# Side-chain replacements in an antibody against a CpXC domain protein

The target was a CpXC domain-containing protein from Chloroflexota, or possibly one domain of it. The site bound by the modelled antibody Fv spanned strands, neighbouring helices and a cysteine-bearing loop.

Target sequence: MIRVTCFRCRRRFELDPVWVGVELQRQRSRGKSPRHFQAHCPACRAINKISVDEMRKDLEAVSEAIAAALAQQEGAEPAPDSPQPSTAS

Starting antibody: VH: EVQLLESGGGVVQPGGSLRLSCAASGFLIYYASMNWVRQAPGRGLEWVSAILAGVIDPYYADSVKGRFTISRDNSKNTLYLQMNSLRAEDTAVYYCAKEDSTRRGDIEILALRYWGQGTLVTVSS VL: DIVMTQSPLSLPVTPGEPASISCRSSQSLLDRYGYTQLDWYLQKPGQSPQLLIYLASNRASGVPDRFSGSGSGTDFTLKISRVEAEDVGVYYCMQDLQAPLTFGQGTRLEIK

Folding the sequences together gives this model.
């Protein structure tokens, strides 16, 4: 599990590393390679930036599940886009 | 076409339990941010619970925390609401709703774009 | 919790006339990116709620252009330029700036 402390409301929440790995691969397939992953806090909805390098071990631990989830998506209509990296304005 | 179909409502005594289901089609529930919203008869809308795409921790209204559990089964493309220790005040039509999730500028639209038709839960002694 | 307060709670309207519904939040709905996290829903008689307006002023797909939203900070308005019979129902504002998500009490729009 990828643990995050929300920068705004200070609540702790966890990200599904399989979901994160699938989304990072989708971004790479579109030619993107962001250094941070963006996720909404469930409590305050603020977008939190999480270093991709800091998640590396969590992602490696579920690499087979990521691969399986990617294989399943090749035959299915995808959901609306997941949260994407954004530039602050 | 996005569709949501709730089921599992009924009449139950106080202290009882029910599990609501929301069958989703036209999208994969794994990638969606999903909500339960309820409406007591003749009353307004009240948010109950959410599970966000990619986030493990669900979130609950204080009025249901500890009694209700939101979950999903990705293999059945179905959202659930397990309701325990039911009270008369839980009597309502329960809607599942999907967030829009499309991008507008540099943010994601969080508005509740798609709603099911609702399922009635009646808690009476 | 952010409290959402609507007025009026009941709004009888003559067909063809404009209508205006007010919503006020107990704190600013402006997020850190400059977006106002305020949505409007219509619940027609016997139906589920449907999204009308998101981010204070943007019409959802399929919503007629006679509907418009405006406002910022804590004060918001939904306007219908010419009310039609199909517009009857209860209108709710909702904030999605933070959980718990909270709705206004609703405004019942009726044809005179």
């Amino acid at each position: 599990m990828i643990r995050v402390t929300c920068f705004r409301c200070r609540r702790r929440f966890e990200l599904d590393p399989v979901w994160v790995g699938v989304e990072l691969q989708r971004q790479r397939s579109r030619g993107k390679s962001p250094r941070h992953f963006q996720a909404h806090c469930p409590a305050c909805r603020a977008i939190n930036k999480i270093s991709v390098d800091e998640m590396r071990k969590d992602l490696e631990a579920v690499s087979e599940a990521i691969a399986a989830a990617l294989a399943q998506q090749e035959g299915a209509e995808p959901a609306p886009d997941s949260p994407q990296p954004s530039t602050a304005s | 076409e996005v569709q949501l179909l709730e089921s599992g409502g009924g009449v139950v005594q106080p202290g009882g339990s029910l599990r609501l289901s929301c069958a989703a089609s036209g999208f994969l529930i794994y990638y969606a941010s999903m909500n339960w919203v309820r409406q007591a008869p003749g009353r307004g809308l009240e948010w109950v619970s959410a599970i966000l795409a990619g986030v493990i921790d669900p979130y609950y209204a204080d009025s249901v925390k500890g009694r209700f559990t939101i979950s999903r089964d990705n293999s059945k493309n179905t959202l659930y609401l397990q309701m325990n220790s039911l009270r008369a005040e839980d009597t309502a039509v329960y809607y599942c709703a999907k967030e829009d999730s499309t991008r507008r500028g540099d943010i994601e639209i969080l508005a509740l774009r798609y709603w099911g038709q609702g399922t009635l839960v009646t808690v009476s002694s | 919790d952010i409290v959402m307060t609507q007025s009026p709670l009941s709004l009888p309207v003559t067909p063809g006339e404009p209508a205006s519904i007010s919503c006020r939040s107990s704190q600013s709905l402006l997020d850190r990116y400059g977006y106002t996290q305020l949505d409007w829903y219509l619940q027609k008689p016997g139906q589920s709620p449907q999204l009308l307006i998101y981010l204070a002023s943007n019409r959802a797909s399929g919503v007629p252009d006679r509907f418009s939203g405006s406002g910022s900070g804590t004060d918001f308005t939904l306007k219908i330029s010419r009310v039609e019979a199909e517009d009857v129902g209860v209108y709710y504002c909702m904030q999605d700036l933070q959980a718990p998500l909270t709705f206004g009490q609703g405004t019942r729009l009726e044809i005179k």

All structures and binding effects described here came from computation, not measurement. Antibody residues are marked HC (heavy chain) or LC (light chain), and unmarked residues belong to the target. Numbering runs sequentially along each chain.

In the starting model, CDR-H2 lay along target Glu14 to Asp16, HC Tyr30 and HC Tyr31 rested against Trp19, and HC Glu99 formed a salt bridge with Arg45.

## LC arginine 32 to tyrosine

With tyrosine replacing LC Arg32, the antibody was predicted to rank above the starting design, and the replacement was kept. Both side chains reached from CDR-L1 to target Phe7. An aromatic ring may have suited that nonpolar partner better than a charged group did.

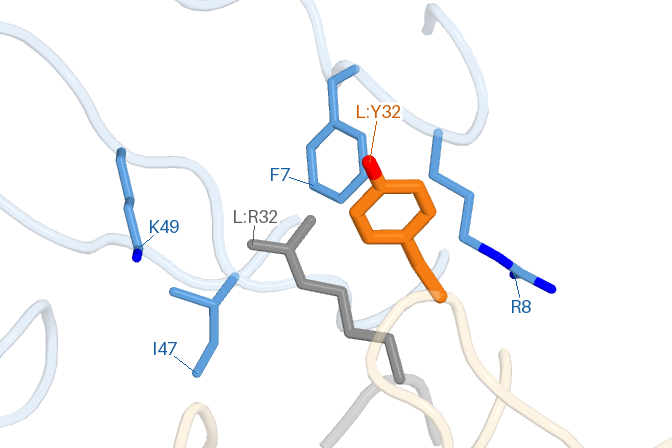
LC arginine 32 (gray) to tyrosine (orange), with target Phe7, Arg8, Ile47 and Lys49 in blue. These views use one predicted model apiece and draw its polar contacts as dashes; the description keeps to bonds found in a majority of the models.

## HC arginine 103 to threonine

The HC Thr103 mutant was computed to engage the target about as strongly as the best design so far, and was set aside. This CDR-H3 position exchanged a hydrogen bond to Gln38 for a glancing contact with Glu23. New CDR-H2 contacts in the shifted pose may have compensated.

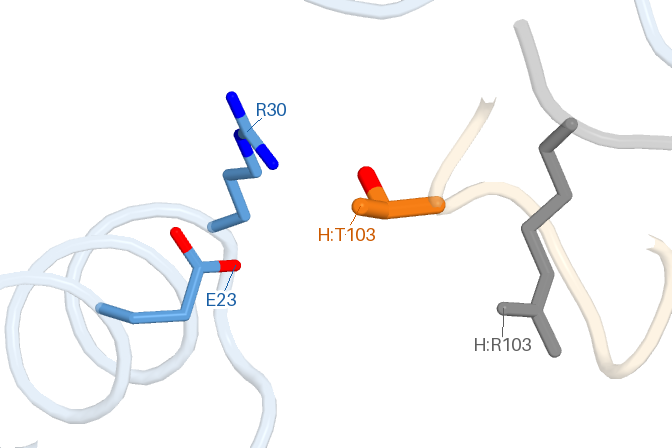
HC arginine 103 to threonine near target Glu23 and Arg30, with the old antibody overlaid on the new pose.

## HC asparagine 35 to alanine and LC alanine 99 to proline

Together, HC Ala35 and LC Pro99 appeared detrimental to predicted binding and were dropped. HC Asn35 had only grazed Arg45, whereas LC Ala99 had shared a backbone hydrogen bond with Ala43. Proline, which has no amide hydrogen, still touched Ala43 but lost that bond. This was a plausible cost, although neither replacement was tried alone.

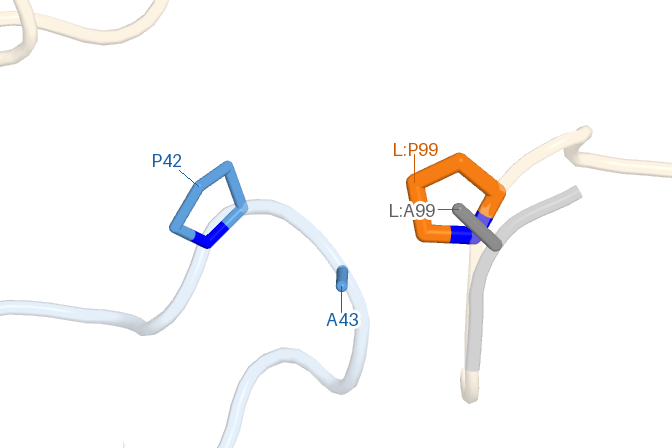
LC alanine 99 to proline, with target Pro42 and Ala43.

## HC serine 101 to glutamate

Against the best design so far, HC Glu101 was predicted to make a poorer binder, so serine stayed. The serine's hydrogen bond from CDR-H3 to Gln84 disappeared, the pose moved, and glutamate found no lasting partner.

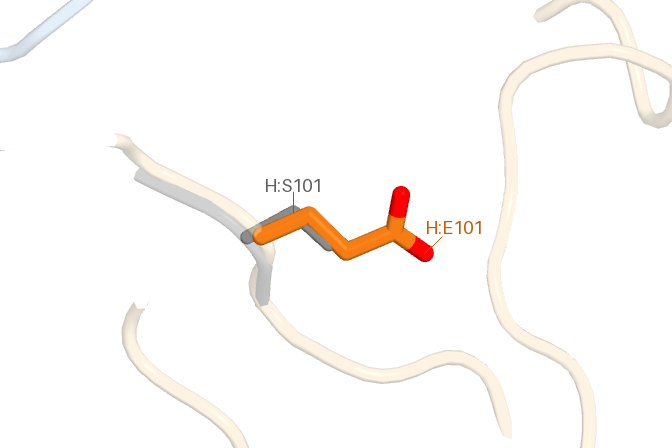
HC serine 101 to glutamate, with the old antibody overlaid on the new pose.

## HC isoleucine 107 to leucine

In the model, the HC Leu107 mutant looked like a better binder than the best design so far and took its place. Local contacts did not explain why, since this CDR-H3 residue lost its packing against Ile47. The benefit may have been indirect: HC Tyr31 regained contact with Gln73, HC Asp57 returned to Phe13, and the LC Asp96 backbone bonded to Arg45.

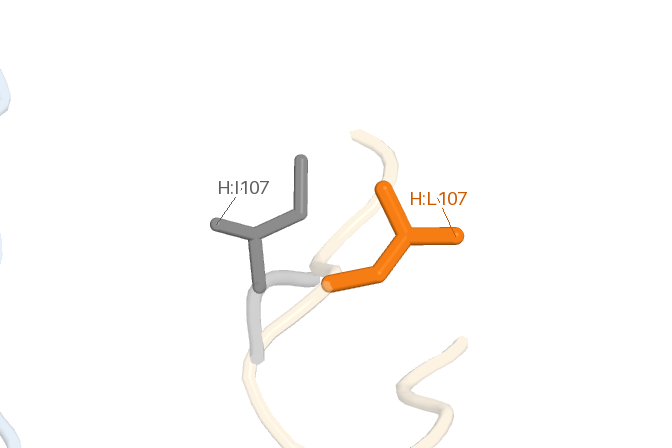
HC isoleucine 107 to leucine, with the old antibody overlaid on the new pose.

## HC arginine 103 to glutamate and LC tyrosine 32 to phenylalanine

With HC Glu103 and LC Phe32, predicted binding ranked alongside the best design so far, and neither was adopted. Phenylalanine touched Arg8 as well as Phe7, while glutamate gave up faint contacts with Gln38 and His40. HC Glu108 also left His40 as the pose changed, so gains and losses may have cancelled.

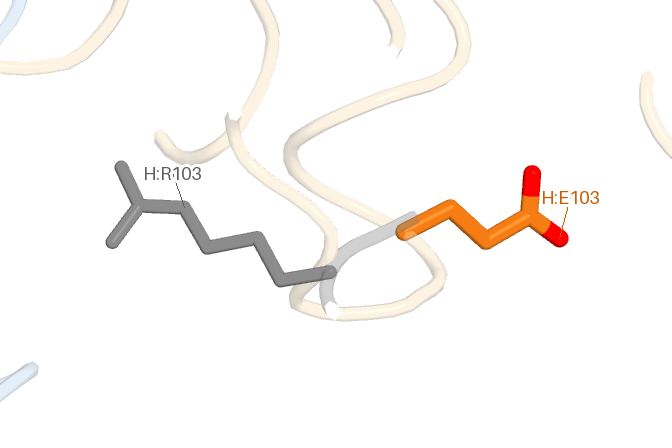
HC arginine 103 to glutamate, with the old antibody overlaid on the new pose.

## LC aspartate 96 to tyrosine

The LC Tyr96 mutant was expected to engage the target less strongly than the best design so far, and was discarded. Tyrosine lay against Arg45 and hydrogen-bonded to it, where the CDR-L3 aspartate had used its backbone. Removing a negative charge near the arginine, or shifting the pose, may have outweighed the added packing.

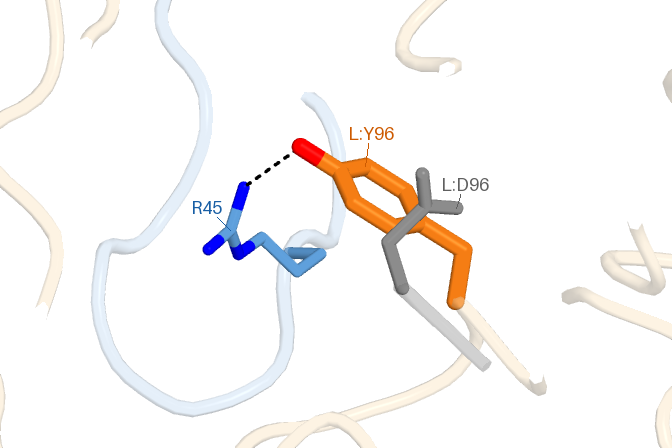
LC aspartate 96 to tyrosine, with target Arg45.

## HC tyrosine 59 to tryptophan

HC Trp59 appeared inconsequential for computed binding, so tyrosine remained. The larger CDR-H2 ring still covered Pro42 and Ala43, but leaned on Arg11 instead of hydrogen-bonding to it, apparently an even trade.

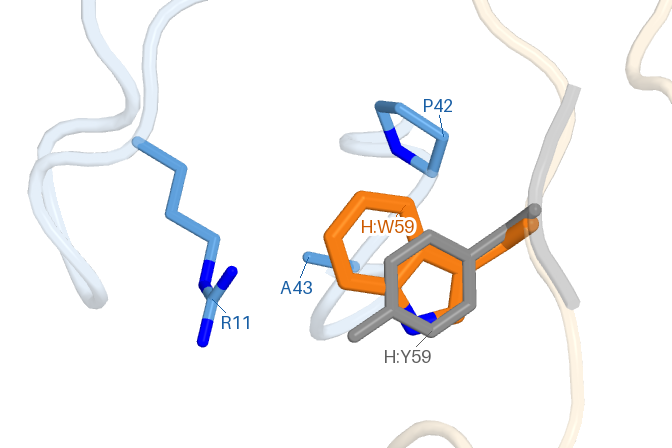
HC tyrosine 59 to tryptophan, with target Arg11, Pro42 and Ala43.

## HC lysine 98 to arginine and HC leucine 110 to glutamine

Against the best design so far, HC Arg98 with HC Gln110 was predicted to make a better binder, and both CDR-H3 replacements were carried forward. HC position 98 had no stable target contact before or after. Glutamine preserved leucine's packing against His40 and also reached Arg45, where its amide made a hydrogen bond unavailable to a leucine side chain. HC Leu52 met Arg45 too, although some LC contacts were lost. This mutant alone could not apportion the credit.

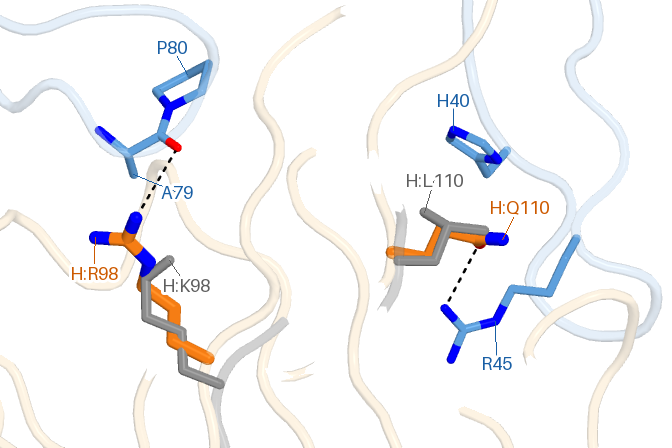
HC leucine 110 to glutamine and HC lysine 98 to arginine, with target His40, Arg45, Ala79 and Pro80.

## HC tyrosine 31 to lysine and HC glutamate 108 to leucine

The mutant with HC Lys31 and HC Leu108 looked like a far worse binder in the model, and was dropped. The CDR-H1 tyrosine had nestled against Trp19, Val22 and Gln73, hydrogen-bonding to the last. Lysine lost all of this and brought a positive charge near Arg26, probably causing repulsion. Leucine stayed against His40 without glutamate's hydrogen bond, so either replacement could have contributed.

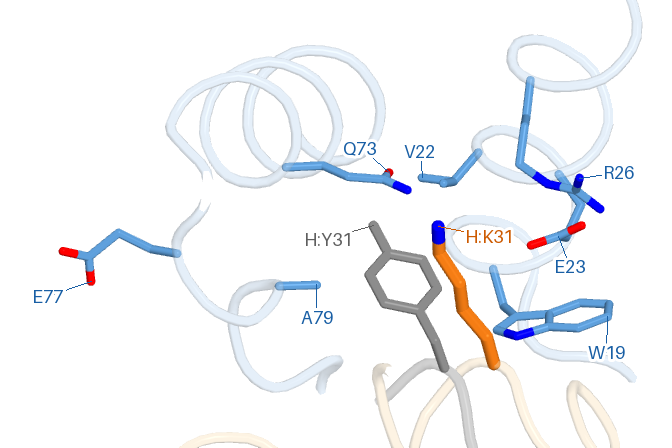
HC tyrosine 31 to lysine, with target residues including Trp19, Val22, Arg26 and Gln73.

## HC tyrosine 30 to valine and HC serine 101 to lysine

With HC Val30 and HC Lys101, predicted binding fell below the best design so far, and the pair was rejected. Tyrosine had packed against Trp19 and hydrogen-bonded to both it and Asp16. The shorter valine retained none of this, while lysine merely brushed His40 and Pro80. Losing the ring plausibly mattered, but its effect was not isolated.

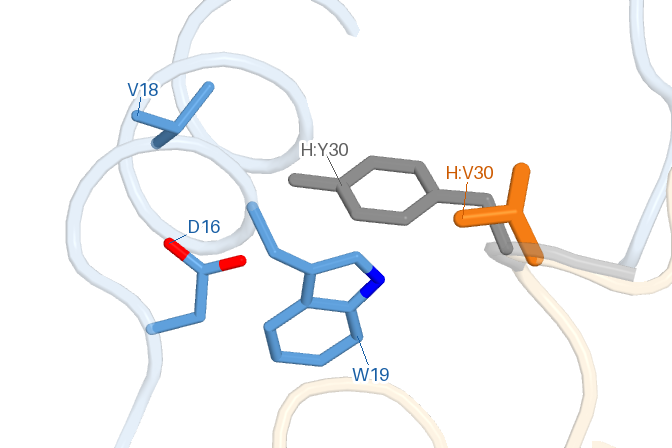
HC tyrosine 30 to valine, with target Asp16, Val18 and Trp19.

## HC glutamate 108 to tyrosine

The HC Tyr108 mutant was computed to engage the target about as strongly as the best design so far, and was not retained. Packing against His40 survived while the hydrogen bond to it vanished. That bond was perhaps dispensable, or offset by a new one between HC Asn35 and Arg45.

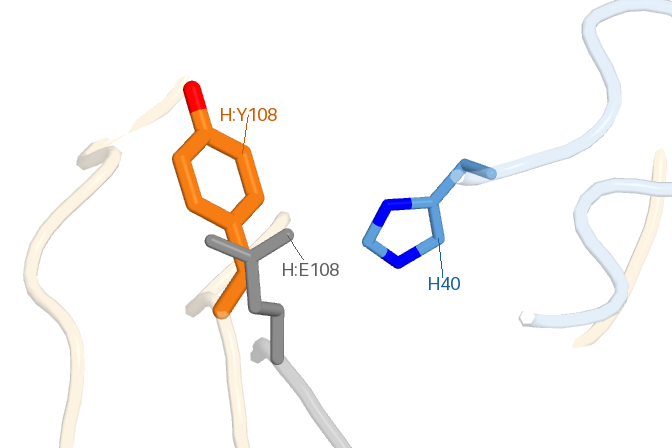
HC glutamate 108 to tyrosine, with target His40.

## HC tyrosine 31 to glutamate

HC Glu31 appeared detrimental to predicted binding, so tyrosine stayed. Glutamate formed a salt bridge with Arg26 but abandoned Trp19, Val22 and Gln73. Even a complementary charge seemed a poor substitute for the ring's fit against these helices.

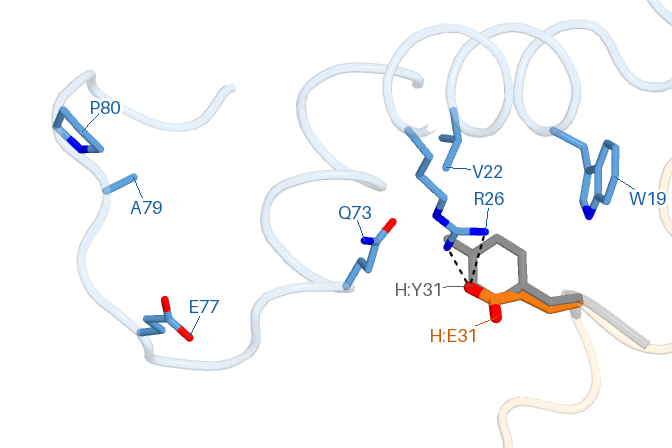
HC tyrosine 31 to glutamate, with target residues including Trp19, Val22, Arg26 and Gln73.

## HC glycine 26 to proline

HC Pro26 was predicted to leave binding essentially unchanged and was not adopted. Neither residue at this CDR-H1 position held a target contact, which probably explains the indifference.

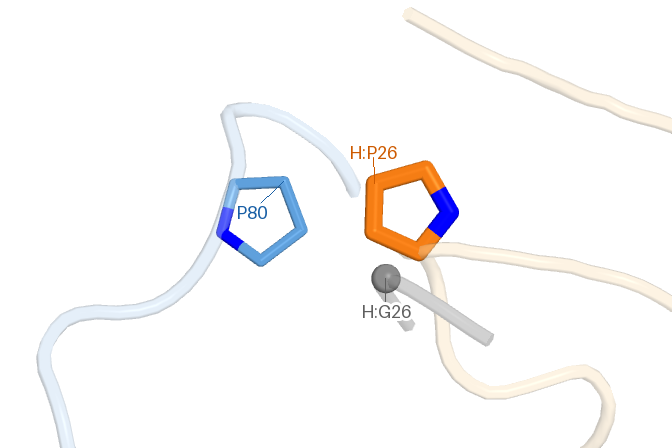
HC glycine 26 to proline, with target Pro80.

## LC leucine 97 to valine and LC leucine 101 to glutamate

The mutant with LC Val97 and LC Glu101 looked like a much worse binder in the prediction, and both CDR-L3 leucines stayed. Valine kept the same marginal contacts with Arg8, Cys44 and Arg45. Glutamate replaced packing against Arg45 with a salt bridge. The contacts did not readily explain so large a loss, though burying another acid beside an arginine already paired with HC Glu99 may have been costly.

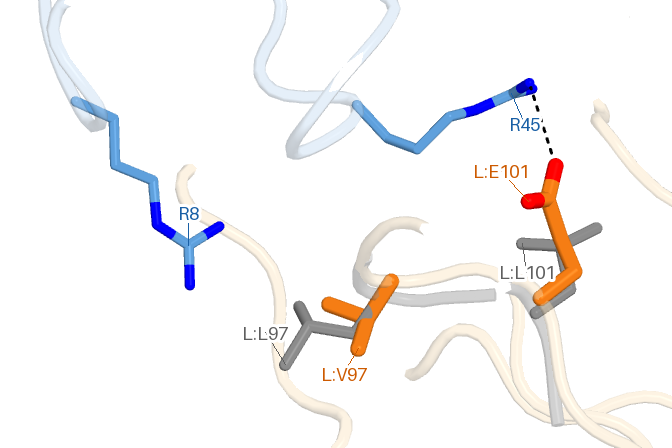
LC leucine 97 to valine and LC leucine 101 to glutamate, with target Arg8 and Arg45.

## HC leucine 52 to valine

With HC Val52, the antibody was predicted to rank far below the best design so far, and leucine was retained. Leucine had stretched from CDR-H2 across His40, Pro42 and Arg45, whereas valine reached only Pro42. HC Asp57 also lost its hold on Phe13 and Glu14. Valine was probably too short to fill this central space.

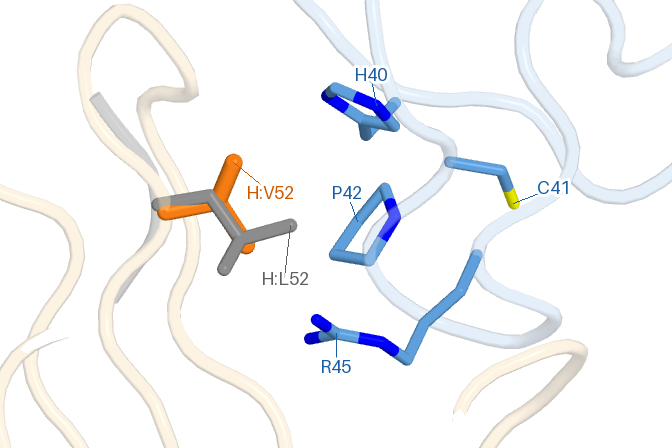
HC leucine 52 to valine, with target His40, Cys41, Pro42 and Arg45.

## HC phenylalanine 27 to tryptophan and HC glutamate 108 to tryptophan

The mutant with HC Trp27 and HC Trp108 was computed to engage the target more strongly than the best design so far, and both were kept. In an altered pose, HC Trp108 lost the hydrogen bond to His40 but spread across both His40 and Ile47. HC Trp27 skimmed Ala79, where phenylalanine had made no lasting contact. Broader nonpolar packing may have helped, though neither tryptophan was tested separately.

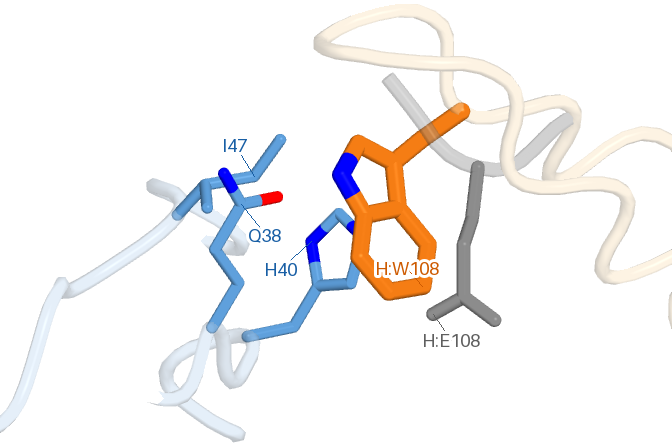
HC glutamate 108 to tryptophan, with target Gln38, His40 and Ile47.

## HC glutamine 110 to leucine

Restoring HC Leu110 appeared detrimental to predicted binding, so glutamine stayed. Leucine touched His40 and Arg45 but could not keep the hydrogen bond to Arg45, and HC Leu52 lost contact with that arginine. Because HC Arg98 remained, this mutant isolated a contribution from the glutamine, probably through its amide.

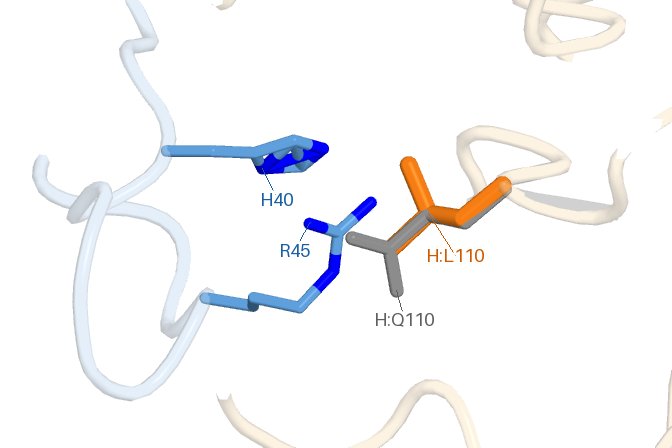
HC glutamine 110 to leucine, with target His40 and Arg45.

## What this target wants from a binder

The best design overall combined LC Tyr32 with HC Trp27, HC Arg98, HC Leu107, HC Trp108 and HC Gln110. It was predicted to bind far better than the start, with a confidently modelled interface.

Final antibody: VH: EVQLLESGGGVVQPGGSLRLSCAASGWLIYYASMNWVRQAPGRGLEWVSAILAGVIDPYYADSVKGRFTISRDNSKNTLYLQMNSLRAEDTAVYYCAREDSTRRGDLWIQALRYWGQGTLVTVSS VL: DIVMTQSPLSLPVTPGEPASISCRSSQSLLDYYGYTQLDWYLQKPGQSPQLLIYLASNRASGVPDRFSGSGSGTDFTLKISRVEAEDVGVYYCMQDLQAPLTFGQGTRLEIK

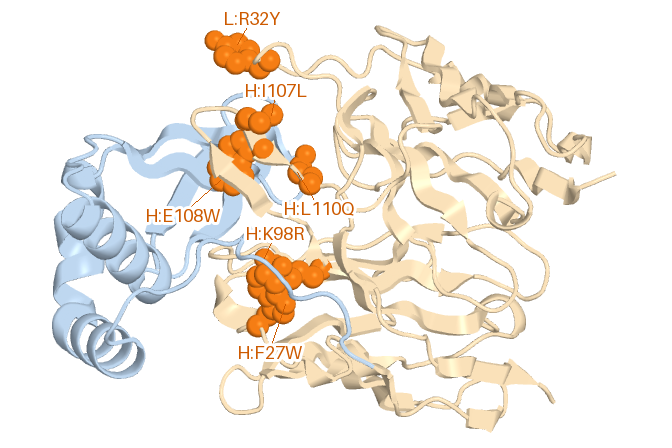
The final complex, with the target pale blue, the antibody pale orange and the replaced side chains as orange spheres.

The predictions favored close coverage of the target from His40 to Ile47. That meant leucine's reach at HC 52, a hydrogen-bonding glutamine at HC 110 and an aromatic ring at HC 59, with tryptophan at HC 108 favored as part of a pair. HC Glu99 supplied the salt bridge to Arg45, LC Leu101 packed beside it, and LC Ala99 bonded to the Ala43 backbone.

Around this core, CDR-H2 made backbone hydrogen bonds with Glu14 and Asp16, and HC Tyr30 held Trp19. Tyrosine was also favored at HC 31 and LC 32, although neither was among the final model's steady contacts.

The predictions argued against shortening HC Leu52 or replacing HC Tyr31 with a charged residue, and against glutamate at HC 101 or tyrosine at LC 96. Paired mutants also cast doubt on valine at HC 30, proline at LC 99 and glutamate at LC 101. Neither mutant that traded established packing for a new salt bridge was favored.